# Substitutions in a minibinder against shikimate kinase

The target was shikimate kinase from Cytophagales, or possibly one domain of it: MKNIILVGMMSSGKTTLGKKLARALNYQFVDLDKLIEKDQGMEISSIFAQRGEAYFREVESRILKETASQKGIVLASGGGTPCFFDNMEVIKAMGISIFLDVPAGDLARRIENHGKDDRPILSGTTSLVDTLQARITDRLPYYTQADFTLKGEIDVSHLLEVLTPLL

The starting design was a 72-residue minibinder: QQKEEEKKKLSEKIYEEQKKAQEALAKIYLKNIKKKNPNITEEELEEAEKKFYKFVGKIHFNAEEIFKKLKQ

Predicted structure:
Amino acid sequence: MKNIILVGMMSSGKTTLGKKLARALNYQFVDLDKLIEKDQGMEISSIFAQRGEAYFREVESRILKETASQKGIVLASGGGTPCFFDNMEVIKAMGISIFLDVPAGDLARRIENHGKDDRPILSGTTSLVDTLQARITDRLPYYTQADFTLKGEIDVSHLLEVLTPLL
Amino acid sequence: QQKEEEKKKLSEKIYEEQKKAQEALAKIYLKNIKKKNPNITEEELEEAEKKFYKFVGKIHFNAEEIFKKLKQ
């Protein structure tokens, strides 16, 4: 049973698609950020505030590598996860990797539709689209190493047809 | 002028690699459909193949990684 790993920006739909894929395959859905929070006993924002980004990225890489030994999971990685250490190499080796390529404008609309109450500092910028685009540009060299890049909406049944030969 | 020709040549190579990856996956997909549905008709197989190619247009393949994983 090969794993499936979703990479892409925050709000690209990794959790939604990941849960649907896991249900259809009878796989376990795993959210890397939730695993990190469980390991640390606090929310991601608190880890950043109390321990800093460098610490967070080290924990993230360790938890990713611990997760890589599992089979039959759909993993939603964090938006920045592929960009640090050898994490993208780990992702490529642990299963079938899928990049959800959502344009910055669409990401901005999704963030605005979900409200502001638990949004990070990104929601306070004067140019959300420009901020998202800069982040995508920096991360794209890692994201495009995935086995598949999805450039538009595709339903789970069609995606499974493409994935089945590799499972 | 030389750079433009090199870009065109690379684009044609990428297109050919995408096509080869799609064909390899389609072959396996159709084989698996036959296995799961032993009484499937040729007409149903042709329809399944057309549908497969229709939806893969939304997907870009890293052909090198796909072929590596197909060999496992």

All structures and outcomes here came from computational prediction, not from measured binding.

In the starting model, the binder's K58, H60 and N62 formed backbone hydrogen bonds with target K151, T149 and D147, laying a short strand alongside one of the target's. Binder I59 and F61 rested on a hydrophobic patch around target F148 and V162. The first two helices met the target helix containing H158, E161, P165 and L166, while the third lay over target D147 and F148.

Each candidate below carried binder substitutions and was compared with the current lead, initially the starting design.

1. E65D ranked lower. In the third helix, E65 had sat near the like charge of target D147. Aspartate kept that charge on a shorter side chain, but the candidate could not be placed reliably, leaving the cause unclear.

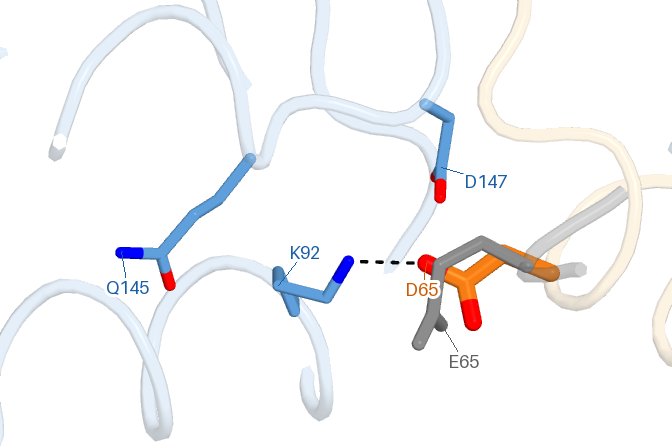
E65D near target K92, Q145 and D147, with the old side chain gray, the new one orange and target residues blue. Dashes in these pictures mark polar contacts in a single prediction; some don't hold up in repeat predictions, and the text doesn't count them.

2. K58F was predicted to impair binding. From the loop before the strand, lysine had hydrogen-bonded to the backbone of target K151 and E153. A bulky ring may have suited this loop poorly, though no dependable pose emerged to show it.

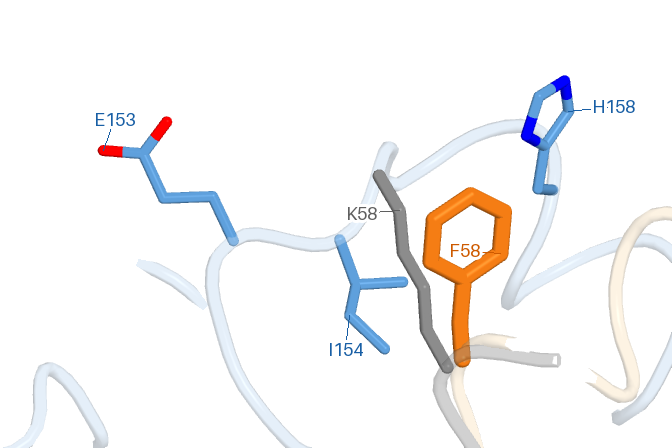
K58F beside target E153, I154 and H158.

3. With K58E, K69L and L70F together, the modelled interface deteriorated. In the third helix, K69 had formed a salt bridge with target D147 and hydrogen bonds to the backbone of target K92 and G95, while L70 had touched target L166. Leucine cannot supply those polar contacts, but the pose was uncertain, and the charge reversal at 58 or the ring at 70 could also have mattered.

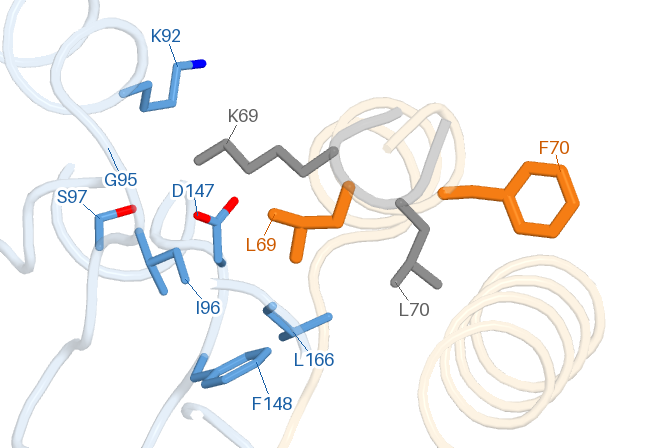
K69L and L70F with target K92, G95, D147 and L166.

4. H60D ranked higher and became the current lead. This strand position kept its backbone hydrogen bond with target T149, and aspartate added packing and a salt bridge with target K151. Pairing opposite charges plausibly helped. Elsewhere, binder L25 reached target F148 and binder N62 bonded to the backbone of target A146, while binder F61 lost target V162.

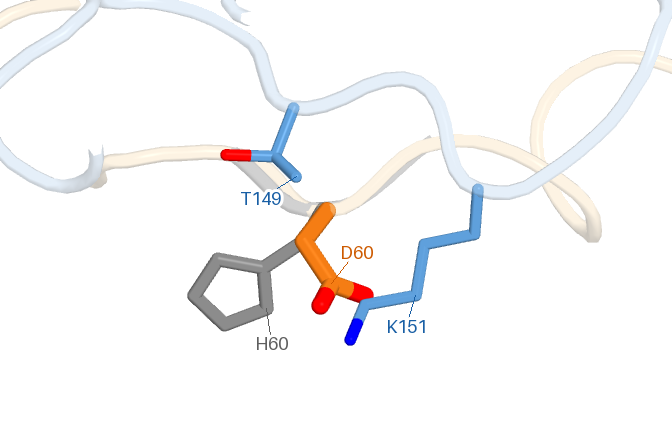
H60D beside target T149 and K151.

5. The combination of F52V, F55Y and E65A ranked far lower. In the current lead, the second helix's F52 and F55 lay against target V162 and H158, respectively, and E65 formed a salt bridge with target K92. Reduced packing or the missing charge might have hurt, but no substitution was isolated and the placement was unreliable.

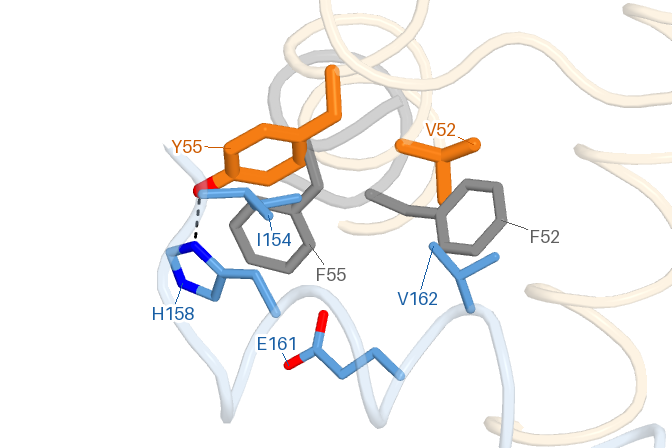
F55Y and F52V near target H158, E161 and V162.

6. K58R was predicted to bind far worse. Arginine preserved the charge of the lysine that had bonded to the backbone of target K151 and E153, yet no convincing pose resulted. As with phenylalanine, bulk in this loop may have been the difficulty.

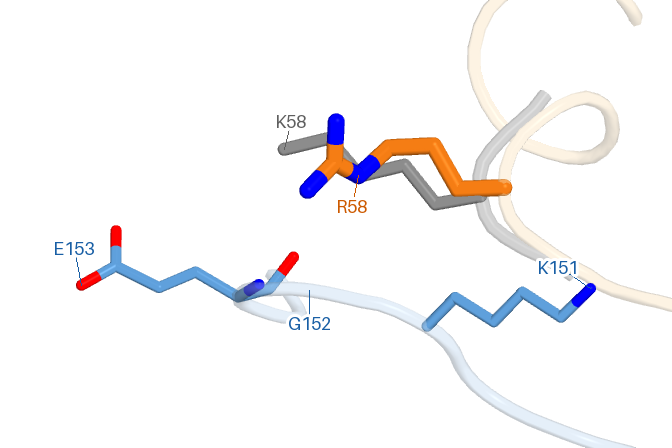
K58R with target K151, G152 and E153.

7. L10E, F55N and I66V greatly improved the modelled interface, and all were carried forward. N55 retained the contact with target H158 and added a hydrogen bond to target E161, suggesting that a small polar group suited these polar neighbours. V66 touched target D147 as well as F148, while position 10 in the first helix made no lasting contact before or after. Binder K51 gained a salt bridge with target E161, and binder V56 and F61 met target V162. The salt bridge from D60 to target K151 disappeared, as did the bond from N62 to target Q145. No single substitution could be credited.

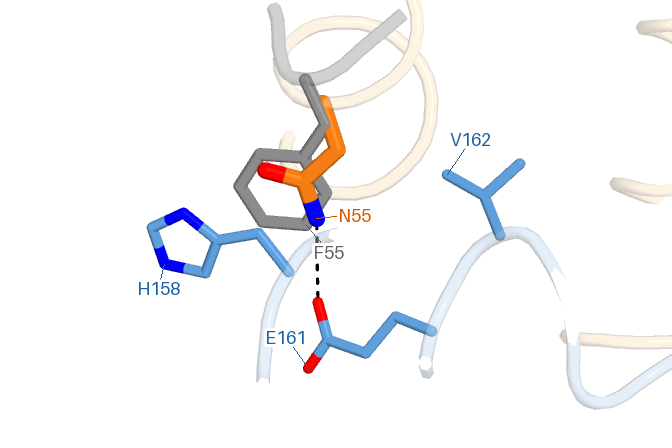
F55N near target H158, E161 and V162.

8. K58G was predicted to improve binding and joined the current lead. Glycine gave up lysine's contacts with target G152 and E153 but kept the backbone hydrogen bond to target K151. Together with the earlier substitutions here, this suggested that the loop gained more from backbone freedom or reduced bulk than from a side chain.

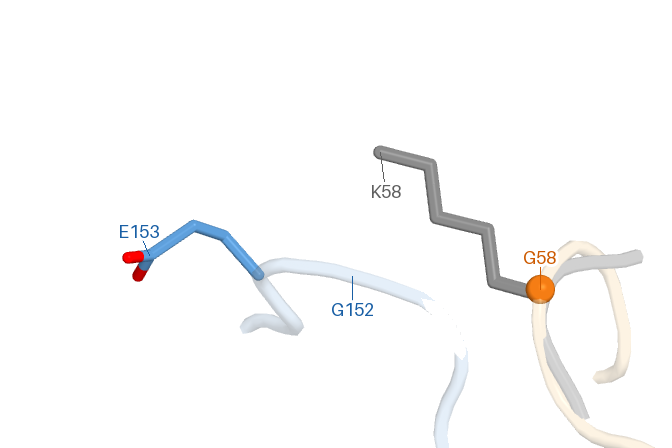
K58G beside target G152 and E153.

9. N32Q left the ranking essentially unchanged and was not kept. In the first helix, asparagine had made no persistent target contact, whereas the longer glutamine reached the backbone of target T164. That extra hydrogen bond brought no evident benefit.

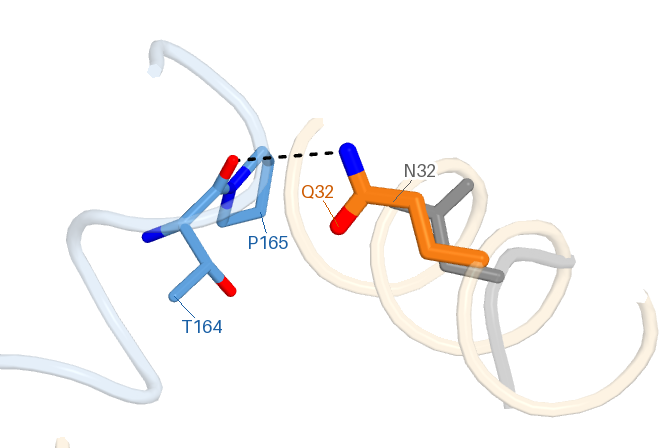
N32Q with target T164 and P165.

10. With V56M, the modelled interface deteriorated sharply. Both side chains reached target V162 from the second helix, but binder F61 now lost that contact. Binder N62 also lost its hydrogen bond to target A146 and its packing against target D147. The longer methionine may have crowded the neighbouring strand.

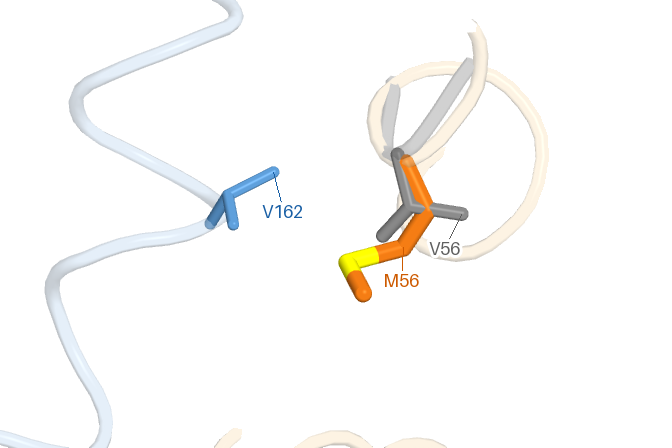
V56M beside target V162.

11. The candidate bearing K51R, F52H and K69D was predicted to bind far worse. K51 and K69 had formed salt bridges with target E161 and D147, respectively, while F52 had only grazed the target. Aspartate at 69 would be expected to repel target D147, although the uncertain pose and accompanying substitutions left that unproven.

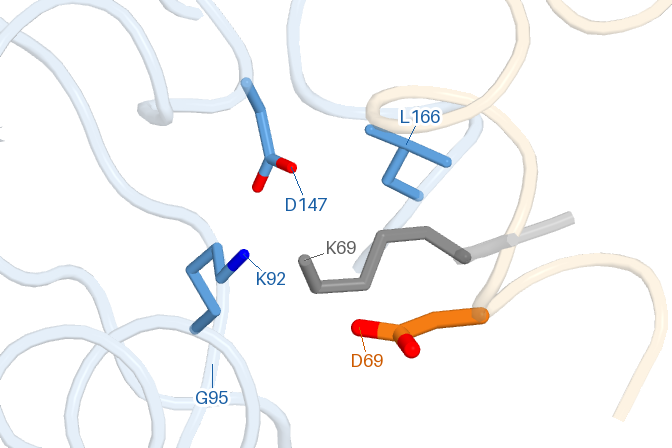
K69D, overlaid on the earlier design's pose, with target K92, G95, D147 and L166.

12. N37D ranked about level with the current lead, which was retained. Neither residue at this loop position made a sustained target contact, consistent with the neutral result.

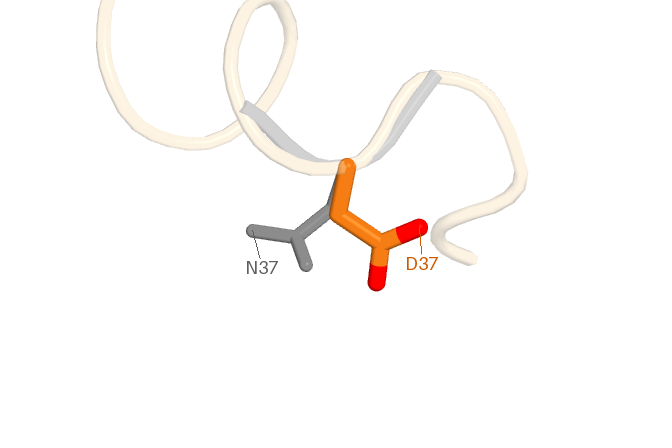
N37D, with no target residue near enough to draw.

13. E65D, now made in the current lead, ranked far lower. Aspartate kept the salt bridge to target K92 and stayed near the negative D147, but lost glutamate's packing against both. Binder D60 and V66 also lost packing against target K151 and D147, though binder L70 gained target P165. The lower ranking in both backgrounds suggested that side-chain reach mattered here.

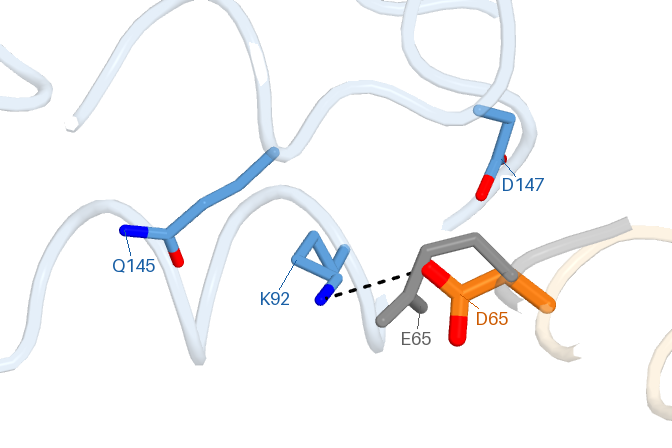
E65D with target K92, Q145 and D147.

14. V66K was predicted to impair binding severely. Valine had nestled against target D147 and F148 from the third helix. The candidate had no trustworthy pose, but burying a long, charged side chain against target F148 could have outweighed any attraction to D147.

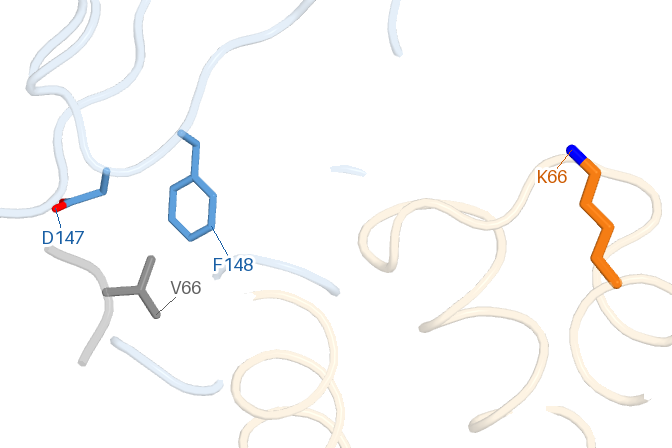
V66K, overlaid on the earlier design's pose, beside target D147 and F148.

15. F61Y caused a large deterioration in the modelled interface. Tyrosine touched target F148 and V162 from the strand just as phenylalanine had, so the contacts did not explain the result. One possibility was the cost of placing a hydroxyl in hydrophobic surroundings.

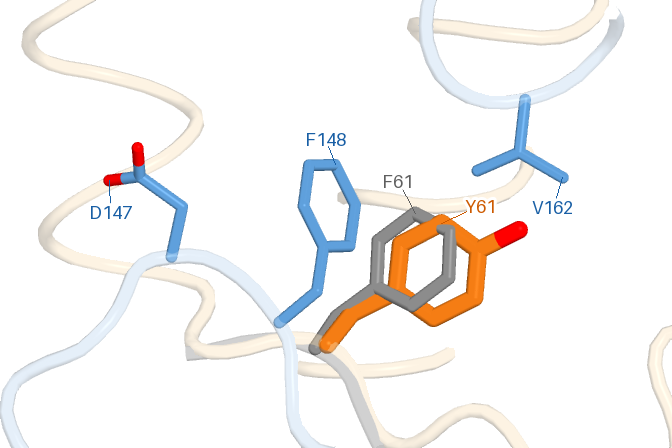
F61Y near target D147, F148 and V162.

16. N55F, I59A and D60F together ranked far lower. N55 had hydrogen-bonded to target E161, I59 had fitted among target F148, L150, I154 and V162, and D60 had leaned on target K151. Alanine probably left the hydrophobic patch underfilled, but the pose was unresolved and the effects could not be separated.

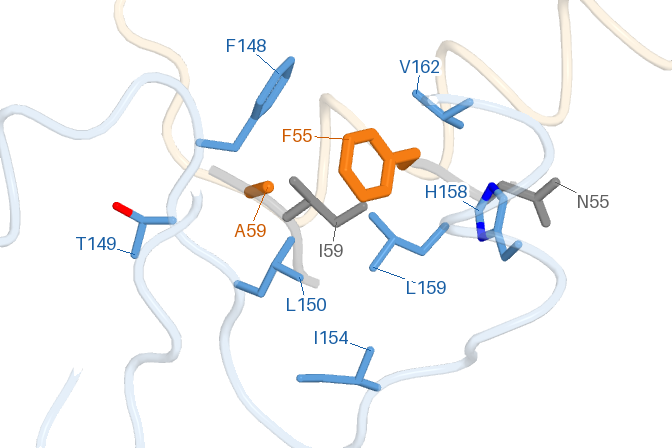
N55F and I59A with target F148, L150, I154, H158 and V162.

17. With E23K, N32Q and N62D, predicted binding was far worse. Positions 23 and 32 in the first helix had lacked stable target contacts, whereas N62, just past the strand, had bonded to the backbone of target T144, A146 and D147. N32Q alone had been neutral, which pointed toward the other substitutions. Aspartate would remove a hydrogen-bond donor and put negative charge beside target D147, though no reliable pose confirmed this.

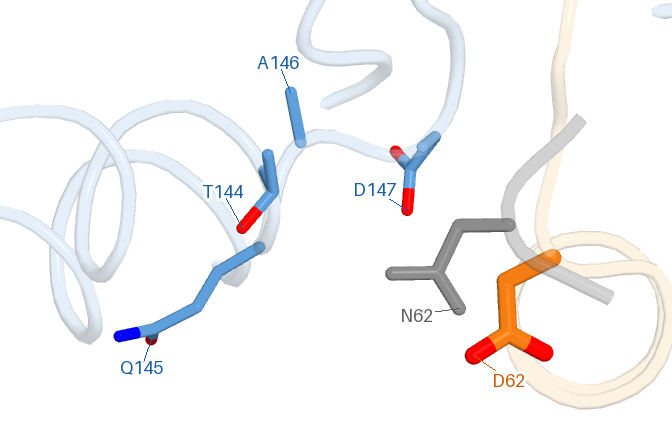
N62D near target T144, Q145, A146 and D147.

The best design was candidate 8, which carried L10E, F55N, K58G, H60D and I66V. It ranked far higher than the start, and its interface was predicted with confidence.

Its sequence was: QQKEEEKKKESEKIYEEQKKAQEALAKIYLKNIKKKNPNITEEELEEAEKKFYKNVGGIDFNAEEVFKKLKQ

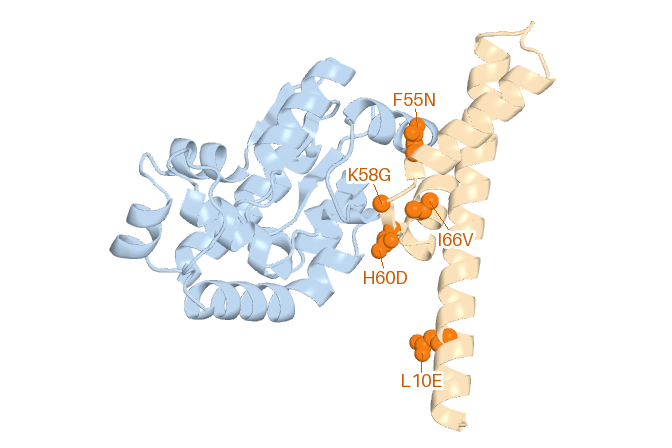
The final complex, with the target pale blue, the binder pale orange and side chains that differ from the start as orange spheres.

Against this target, the predictions favored a short binder strand and flanking loops paired with the backbone of target D147, T149 and K151. Hydrophobic side chains covered the adjoining surface: binder I59, F61, V56 and V66 around target F148 and V162, and binder L25, I28 and L70 around target P165 and L166.

Around that core, they favored glycine at binder position 58 and aspartate at 60. The best model also placed binder N62 against the target backbone, Y29, K51 and N55 toward target E161, E65 toward target K92, and K69 toward target D147, although of these only position 65 was varied alone. The predictions argued against bulk at 58, methionine at 56, a hydroxyl on the ring at 61, a shorter acid at 65 and lysine at 66. Less directly, the combined substitutions cautioned against shrinking I59 or placing acids at 62 and 69, next to target D147.